Reading an antibody interface on an Amycolatopsis carrier domain

The target is a carrier domain-containing protein from Amycolatopsis, shown here as a single short sequence that may be one domain of a longer protein. Carrier domains ferry chemical intermediates between enzymes on a flexible arm.

Target sequence: MSIDEFLEIVARECGLYLTQDDLRTDFDQLPRWDSFHLLKLLSAFEAATGRPLSATRFLESRSLADLHAQVGTTE

The binder is an antibody Fv, with a heavy chain (HC) and a light chain (LC). Residues are numbered straight along each chain, not by an antibody scheme.

Starting design: VH: EVQLVESGGGLVQPGGSLRLSCAASGYTFSSYIINWVRQAPGKGLEWVGDIIIKTGVQNYNQNFKDRFTISRDKSKNTAYLQMNSLRAEDTAVYYCARFDPFGRFEGKNDYWGQGTLVTVSS VL: DIQMTQSPSSLSASVGDRVTITCRASESISGSKNNYLNWFQQKPGKAPKLLIYSASKLQSGVPSRFSGSGSGTDFTLTISSLQPEDFATYYCHQFLYPPLAFGQGTKVEIK

Backbone model:
Amino acid sequence: MSIDEFLEIVARECGLYLTQDDLRTDFDQLPRWDSFHLLKLLSAFEAATGRPLSATRFLESRSLADLHAQVGTTE
Amino acid sequence: EVQLVESGGGLVQPGGSLRLSCAASGYTFSSYIINWVRQAPGKGLEWVGDIIIKTGVQNYNQNFKDRFTISRDKSKNTAYLQMNSLRAEDTAVYYCARFDPFGRFEGKNDYWGQGTLVTVSS
Amino acid sequence: DIQMTQSPSSLSASVGDRVTITCRASESISGSKNNYLNWFQQKPGKAPKLLIYSASKLQSGVPSRFSGSGSGTDFTLTISSLQPEDFATYYCHQFLYPPLAFGQGTKVEIK
Repeated sequence: MSIDEFLEIVARECGLYLTQDDLRTDFDQLPRWDSFHLLKLLSAFEAATGRPLSATRFLESRSLADLHAQVGTTE
Repeated sequence: EVQLVESGGGLVQPGGSLRLSCAASGYTFSSYIINWVRQAPGKGLEWVGDIIIKTGVQNYNQNFKDRFTISRDKSKNTAYLQMNSLRAEDTAVYYCARFDPFGRFEGKNDYWGQGTLVTVSS
Repeated sequence: DIQMTQSPSSLSASVGDRVTITCRASESISGSKNNYLNWFQQKPGKAPKLLIYSASKLQSGVPSRFSGSGSGTDFTLTISSLQPEDFATYYCHQFLYPPLAFGQGTKVEIK
């Protein structure tokens, strides 16, 4: 999944127009970030990739870059 | 060269409808967000809403959500603003602007159209 | 909704003056690496023009006398030496979260 597709899904599900500059920003330093965003994104990324993701690994993530790595291989 | 050209403005009676167009050229249309921004005479800029061209996802200023609809036609490189139930306070110049979300390109809202005037009057 | 408040609403200045305009967001619009704020210039009868993006980054083709600073909720646009072509209205703009919002504008006039 490209960075563009990833951030478009974040914008759709979380209502945040986050930029590539903040991909590695810890979630606790992102404006308006809510832990419920992870639950929405898990469902959205499973739908977008067509495969299950590890909920444990996903919920342990600390940044958008960690999430992007899990949705994974560039298709 | 990048161009955005608004059209479809004009004089309309209260309660009427009008569709504005934003024709885009000189870039990959689907790579950006199109914003609609208005400015009443002598007043500041007011964000109306936007559309992510690739997905069609829309967002609105709450004041317009019931009456205004943003859409696009990717095959025509055009975004639209449908305005219904128009009121005198909707009199403004309406701009479209290209928004570069996610920081992929230098500058956001880096191209604006010339604006199109909408006048709502009896 | 995020409100953007600019100060002052207008100012008068002479060519060569240093001009400072402030913008306050009702809540933080900053991550650790990005400030989700732009500055625009608008001249009468013209569309707005981007000056500063991400609070402090100068748009291509914009003179270096323009600079931006700030983070979190408080942001500043500075013109280090005002030129005749700088008489315009200036707007800040948050782009983090819809509805996107402009400040009410600051009109800079010749004294």

Everything below is computed, not measured: the complexes are predicted structures, and each variant is judged by how its modelled interface scores.

Residues tagged HC or LC belong to the binder; the others belong to the target. The site combines a helix carrying D4, L7, E8, A11 and R12 with the loops that follow, from G15 to T25 and from L30 to R32. It mixes greasy patches with acidic residues, and Y17 sits near its middle. In the starting model, HC I33, D50 and N59 and LC P98 and L100 all meet Y17. HC F102 lies against the helix, and HC K54 and R104 form salt bridges with E8 and D4. On the light chain, Y36, L96 and Y97 cover the loops, while E27 pairs with R32 and K57 with D21.

1. The first variant joins two substitutions: HC F to T at position 102, in CDR-H3, and LC S to N at position 32, in CDR-L1. HC F102 rests on L7, E8 and A11, and its backbone hydrogen-bonds with that of Q20. LC S32 touches T25, hydrogen-bonds to it, and reaches D22 through its own backbone. Binding by this variant is predicted to trail that of the template, which stays. HC T102 now meets only L7, and LC N32 only T25. A small polar side chain probably covers the greasy helix face less well than phenylalanine, though the two changes can't be separated.

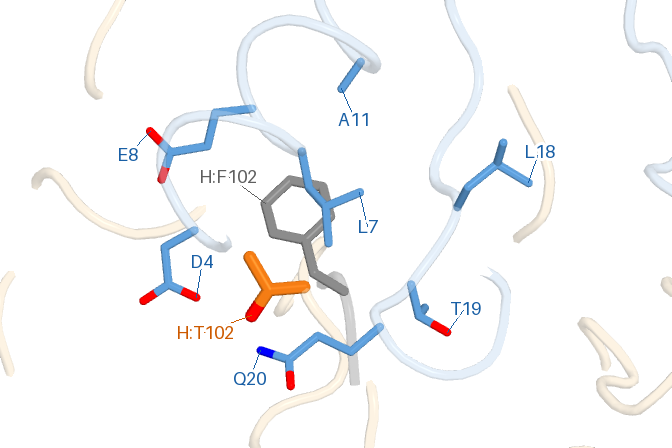
The HC F102T substitution, old side chain gray and new one orange, near target residues L7, E8 and A11 in blue. In every panel, a dashed line is a polar contact in that particular model; a bond that most other predictions lack is treated as absent in the text.

2. Next comes HC P to Q at position 101, beside F102 in CDR-H3. The proline has no steady contact with the target. All told, the variant is predicted to bind the target no differently, and the template stays. HC Q101 does settle against Y17, but that one added contact apparently counts for little here.

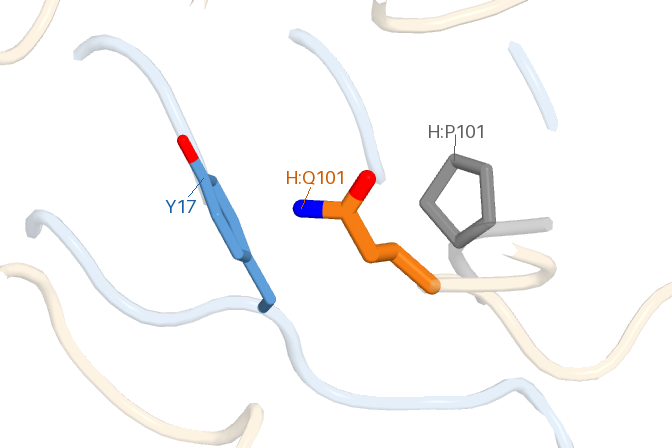
The HC P101Q substitution beside target residue Y17.

3. The same HC P101Q substitution returns with LC G to L at position 31, in CDR-L1. LC G31 only grazes D22, Q29 and P31. Scoring places this variant level with the template, which is kept. LC L31 gains a contact with D22, and HC I52 and T55 now reach the helix, but the salt bridges from LC E27 to R32 and from LC K57 to D21 disappear. Gains and losses may roughly cancel.

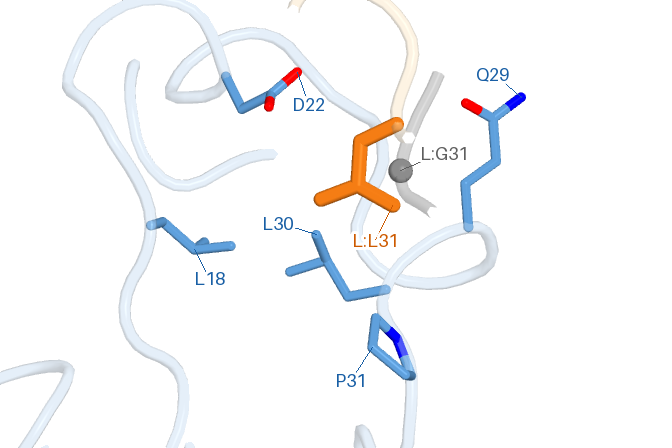
The LC G31L substitution near target residues D22, Q29 and P31.

4. This variant has one substitution, LC Y to V at position 36, in CDR-L1. The tyrosine lies against L18 and T19, and its side chain hydrogen-bonds to the backbone of T19 and to D22. The variant probably binds the target much worse, so the template stands. The model no longer finds a dependable placement for the binder. Valine has neither the aromatic ring nor the hydroxyl, so it likely can't replace the tyrosine's contacts.

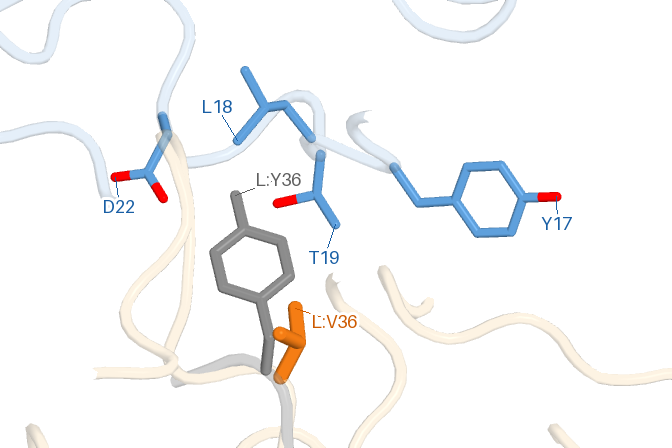
The LC Y36V substitution, laid onto the earlier design's pose, near target residues L18, T19 and D22.

5. LC Y to P at position 97, in CDR-L3, is also tested alone. The tyrosine covers G15, L16 and R32. Predicted affinity shows a large loss, and the template is unchanged. Again the binder's placement becomes uncertain. Proline is smaller and not aromatic, which probably leaves this stretch of loop poorly covered.

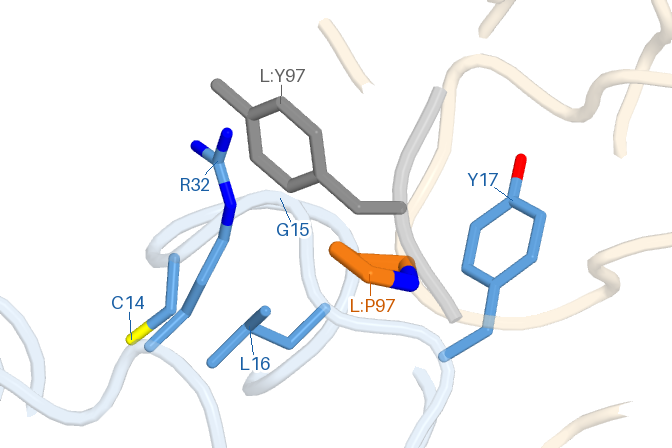
The LC Y97P substitution, laid onto the earlier design's pose, near target residues G15, L16 and R32.

6. Two substitutions come together: HC F to E at position 102 and LC L to V at position 96, in CDR-L3. HC F102 covers L7, E8 and A11. LC L96 sits on L16 and P31, and its backbone pairs with that of Y17. Binding by this variant is predicted to fall far behind that of the template, which remains. No reliable interface emerges. A negative charge at HC 102 would face a helix already carrying D4 and E8, a likely source of repulsion, but the share due to LC L96V is unknown.

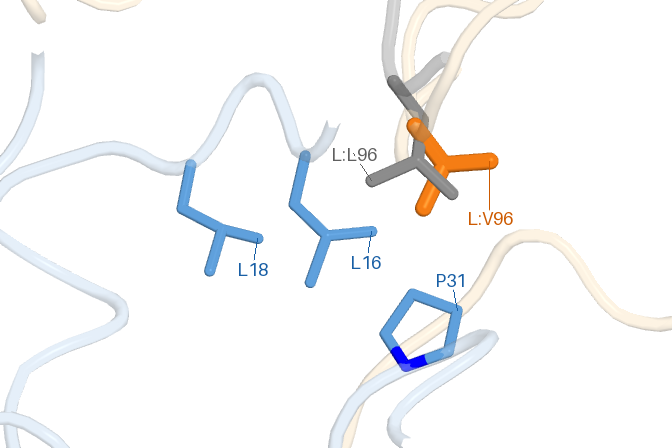
The LC L96V substitution near target residues L16 and P31.

7. Here LC L to A at position 96 is paired with LC Y to W at position 97. Before the change, L96 touches L16 and P31, and Y97 touches G15, L16 and R32. All told, the variant is predicted to bind the target far more weakly, and the template holds. The modelled complex loses its definition. Alanine is too small to fill leucine's space, which may matter, but the tryptophan could be at fault too.

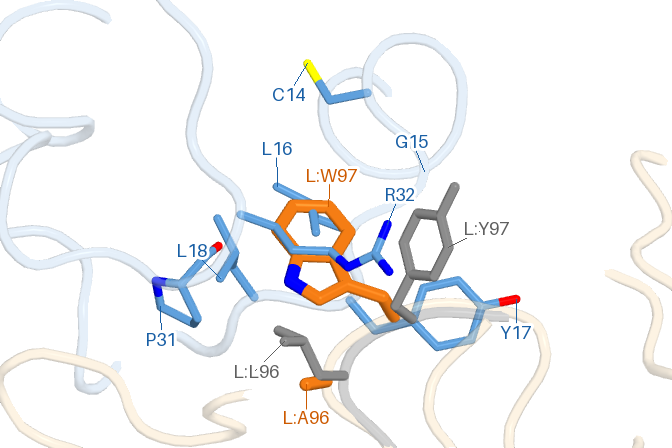
The LC L96A and Y97W substitutions, laid onto the earlier design's pose, near target residues G15, L16, P31 and R32.

8. LC S to D at position 30, in CDR-L1, joins LC L to W at position 96. LC S30 makes only slight contact with Q29 and P31, while LC L96 has the contacts already described on L16, P31 and Y17. Scoring puts this variant far below the template, which is retained. The predicted pose is again unreliable. Tryptophan is much bulkier than leucine and may not fit, though the new charge at position 30 can't be ruled out.

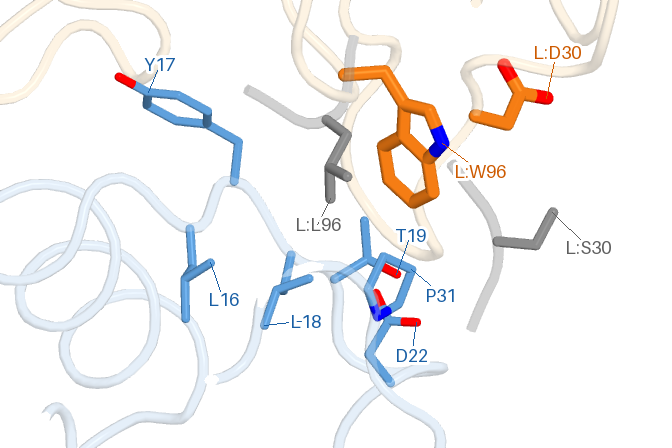
The LC S30D and L96W substitutions near target residues L16, Y17 and P31.

9. This variant combines LC N to S at position 34, in CDR-L1, with LC Y to F at position 97. LC N34 hydrogen-bonds to T19, and LC Y97 covers G15, L16 and R32. The variant probably binds the target better, and it becomes the new template. LC S34 keeps the bond to T19, LC F97 stays on L16 and R32, and HC P101 now touches Y17. Phenylalanine keeps the aromatic ring without the hydroxyl, which may suit this greasy spot, but the gain belongs to the pair.

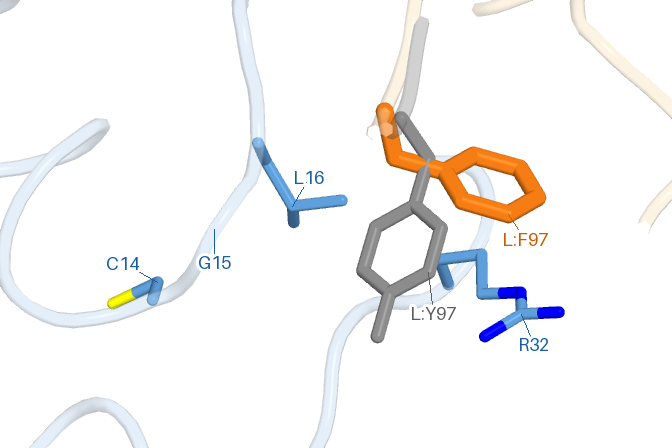
The LC Y97F substitution near target residues G15, L16 and R32.

10. On the new template, LC Y to N at position 36 is combined with LC F to L at position 97. LC Y36 still lies on L18 and T19 with its hydrogen bonds to T19 and D22, and LC F97 covers L16 and R32. Predicted affinity drops sharply, and the template stays. LC N36 makes only fleeting contacts, LC L97 keeps L16 but loses R32, and HC D50 no longer rests on Y17. Both positions give up an aromatic ring, a plausible shared cause.

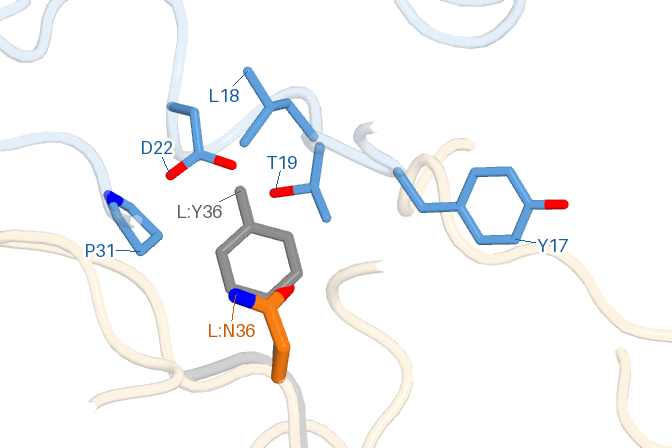
The LC Y36N substitution near target residues Y17, L18, T19 and D22.

11. LC G to L at position 31 now appears alone. The glycine still has only glancing contact with D22, Q29 and P31. Binding by this variant is predicted to trail that of the template, which is kept. LC L31 touches D22 and LC F97 picks up P31, but LC S32 loses its contacts with D22 and T25, and LC K57 loses its salt bridge with D21. The leucine's own contact probably doesn't repay those losses.

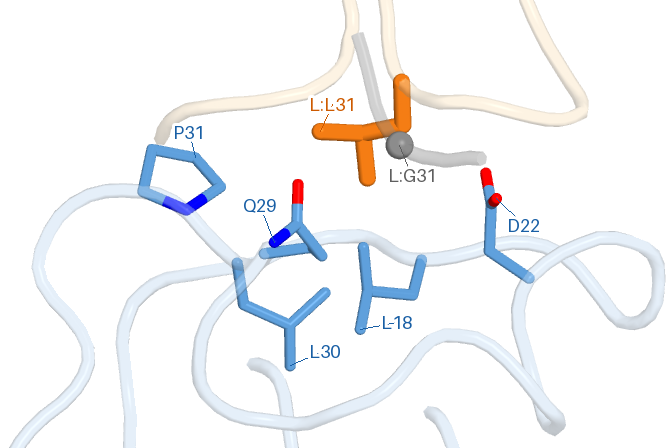
The LC G31L substitution, in the current template, near target residues D22, Q29 and P31.

12. Two tyrosines enter CDR-L3: LC F to Y at position 95 and LC P to Y at position 98. LC F95 has slight contact with Y17 and T19, and LC P98 sits near Y17. All told, the variant is predicted to bind the target far more weakly, so the template remains. The binder can't be placed with confidence. The extra bulk at position 98 may crowd the loop, but the models don't show which change does the damage.

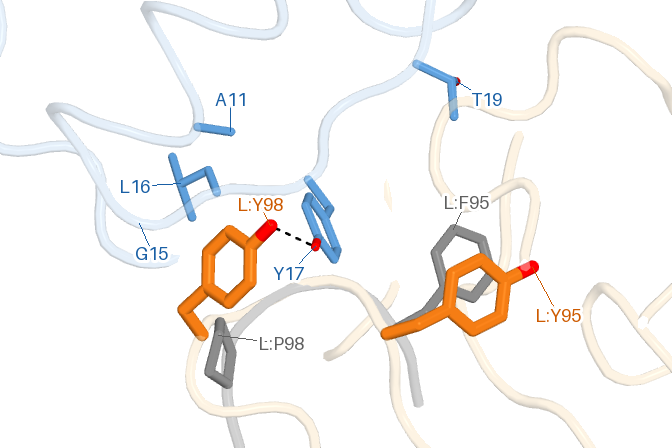
The LC F95Y and P98Y substitutions near target residues G15, Y17 and T19.

13. LC S to L at position 34 is paired with LC Y to N at position 36. LC S34 hydrogen-bonds to T19, next to LC Y36's contacts with L18, T19 and D22. Scoring places the variant far below the template, which is unchanged. No trustworthy pose results. Leucine's side chain can't hydrogen-bond, and asparagine has no ring, so both probably cost something.

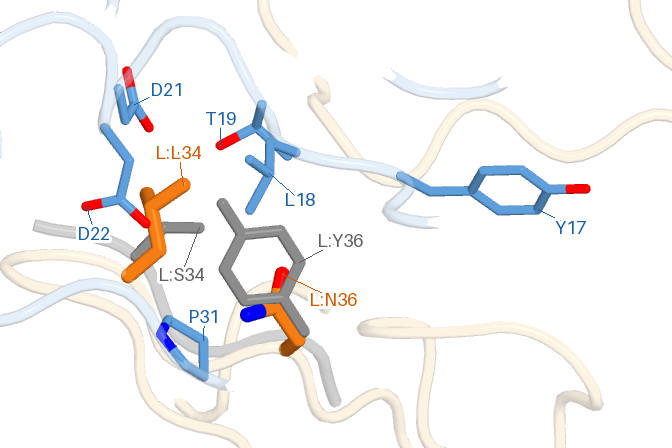
The LC S34L and Y36N substitutions, laid onto the earlier design's pose, near target residues L18, T19 and D22.

14. HC P to Q at position 101 is tried alone on the current template, where the proline already touches Y17. The variant probably binds the target better, and it becomes the new template. HC Q101 touches the same Y17, so the listed contacts don't explain the gain.

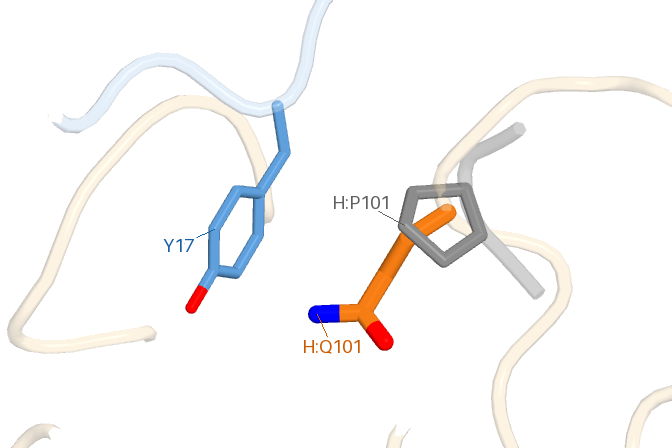
The HC P101Q substitution, in the current template, beside target residue Y17.

15. LC G to L at position 31 comes back, now with LC P to N at position 98. LC G31 barely meets D22, Q29 and P31, and LC P98 has only light contact with G15 and Y17. Predicted affinity rises, and this variant becomes the new template. LC L31 touches D22, while LC N98 rests on G15 and pairs with it backbone to backbone. HC R104 adds a salt bridge with E8, although HC N59 loses its bond to Y17. Unlike proline, asparagine has a backbone NH free to hydrogen-bond, which may help, but the two changes are not separated.

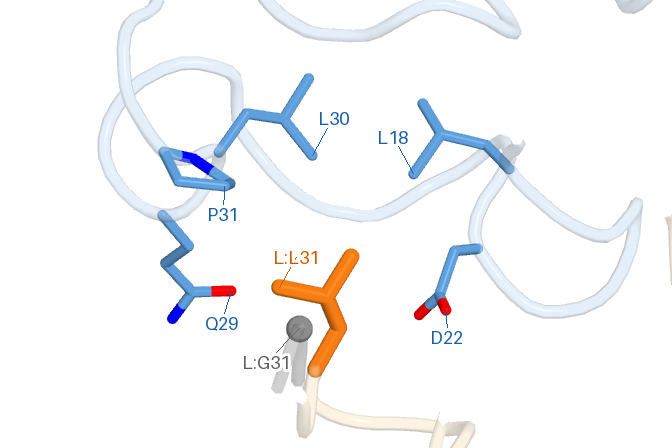
The LC G31L substitution, in the current template, near target residues D22, Q29 and P31.

16. HC G to F at position 103, in CDR-H3, joins LC E to Y at position 27, in CDR-L1. HC G103 merely brushes T19, while LC E27 forms a salt bridge with R32. Binding by this variant is predicted to trail that of the template, which stays. HC F103 reaches L7, E8, A11 and Y17, yet HC R104 loses some of its contacts with D4 and E8, and LC Y27 hardly meets R32. Trading a negative charge for a neutral ring beside an arginine is a likely cost.

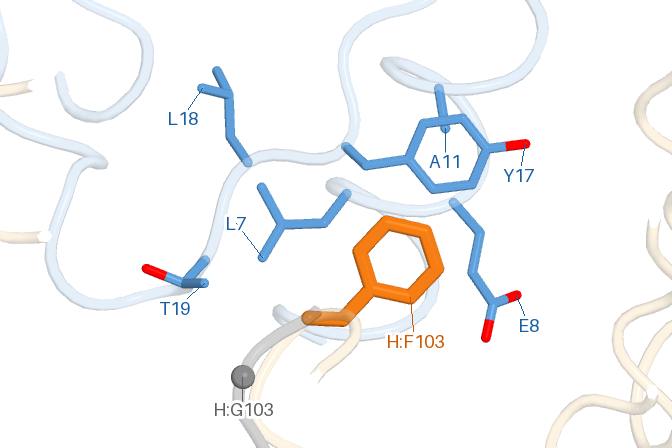
The HC G103F substitution, with the old binder laid onto the new pose, near target residues L7, E8, A11 and Y17.

17. HC V to I at position 57, in CDR-H2, is combined with LC K to G at position 33, in CDR-L1. HC V57 touches R12. LC K33 lies against D21 and hydrogen-bonds to D22 through its own backbone. All told, the variant is predicted to bind the target no differently, and the template is kept. HC I57 adds contact with E8. LC G33 keeps the backbone bond but loses D21, as expected without a side chain. A small gain and a small loss may offset each other.

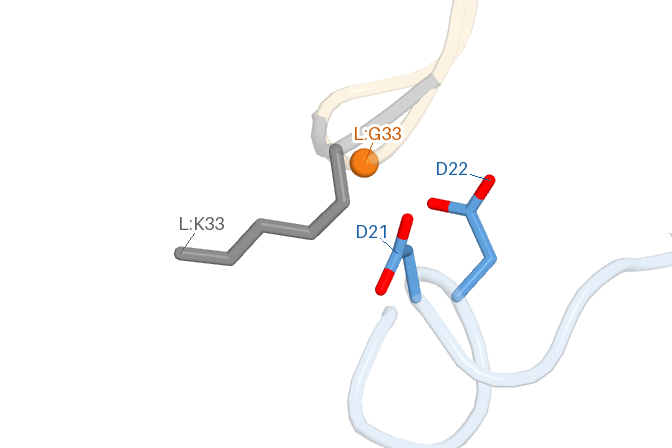
The LC K33G substitution near target residues D21 and D22.

The overall best is therefore the variant from paragraph 15. It carries HC P101Q and LC G31L, N34S, Y97F and P98N, and its predicted binding is far stronger than the starting design's.

Best design: VH: EVQLVESGGGLVQPGGSLRLSCAASGYTFSSYIINWVRQAPGKGLEWVGDIIIKTGVQNYNQNFKDRFTISRDKSKNTAYLQMNSLRAEDTAVYYCARFDQFGRFEGKNDYWGQGTLVTVSS VL: DIQMTQSPSSLSASVGDRVTITCRASESISLSKSNYLNWFQQKPGKAPKLLIYSASKLQSGVPSRFSGSGSGTDFTLTISSLQPEDFATYYCHQFLFNPLAFGQGTKVEIK

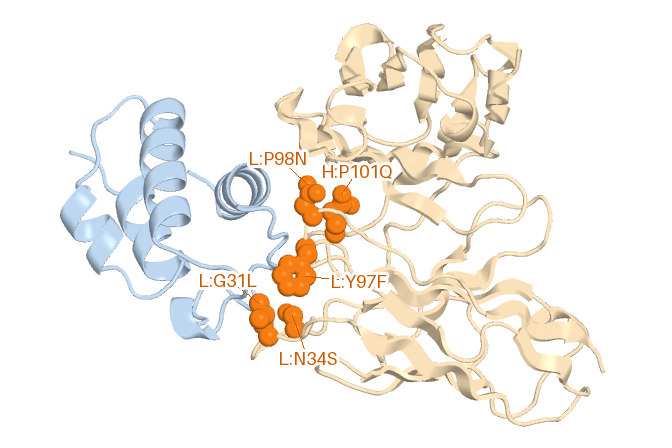
The whole final complex, target pale blue and binder pale orange, with the side chains that differ from the start as orange spheres.

What does this target want from a binder? The predictions favor keeping LC Y36 above all. Valine alone there is far worse, and asparagine fails in both pairings, which fits a need for a ring and a hydroxyl over L18, T19 and D22. LC position 97 favors an aromatic side chain over L16 and R32: proline alone is far worse, and phenylalanine belongs to an improved pair. Tryptophan there remains unresolved, having been tried only beside LC L96A. LC 96 seems to want leucine, since valine, alanine and tryptophan all sit in much weaker variants, though never alone.

On the heavy chain, a large greasy residue at 102 appears to suit the L7, E8 and A11 face, and an acidic one looks risky near D4 and E8. HC R104, never changed, offers those acids a positive charge. LC E27 does the reverse for R32, and its loss coincides with a weaker variant.

Other positions depend on their surroundings. HC Q101 is neutral in one template and helpful in another. LC L31 hurts alone but appears in a better variant with LC N98, so it is best tested in that company. At LC 34, a small polar residue that can bond to T19 looks safer than a greasy one. The broad advice is to cover the loops with well-fitted aromatic and greasy side chains, match charge with opposite charge, and be wary of bulk in CDR-L3.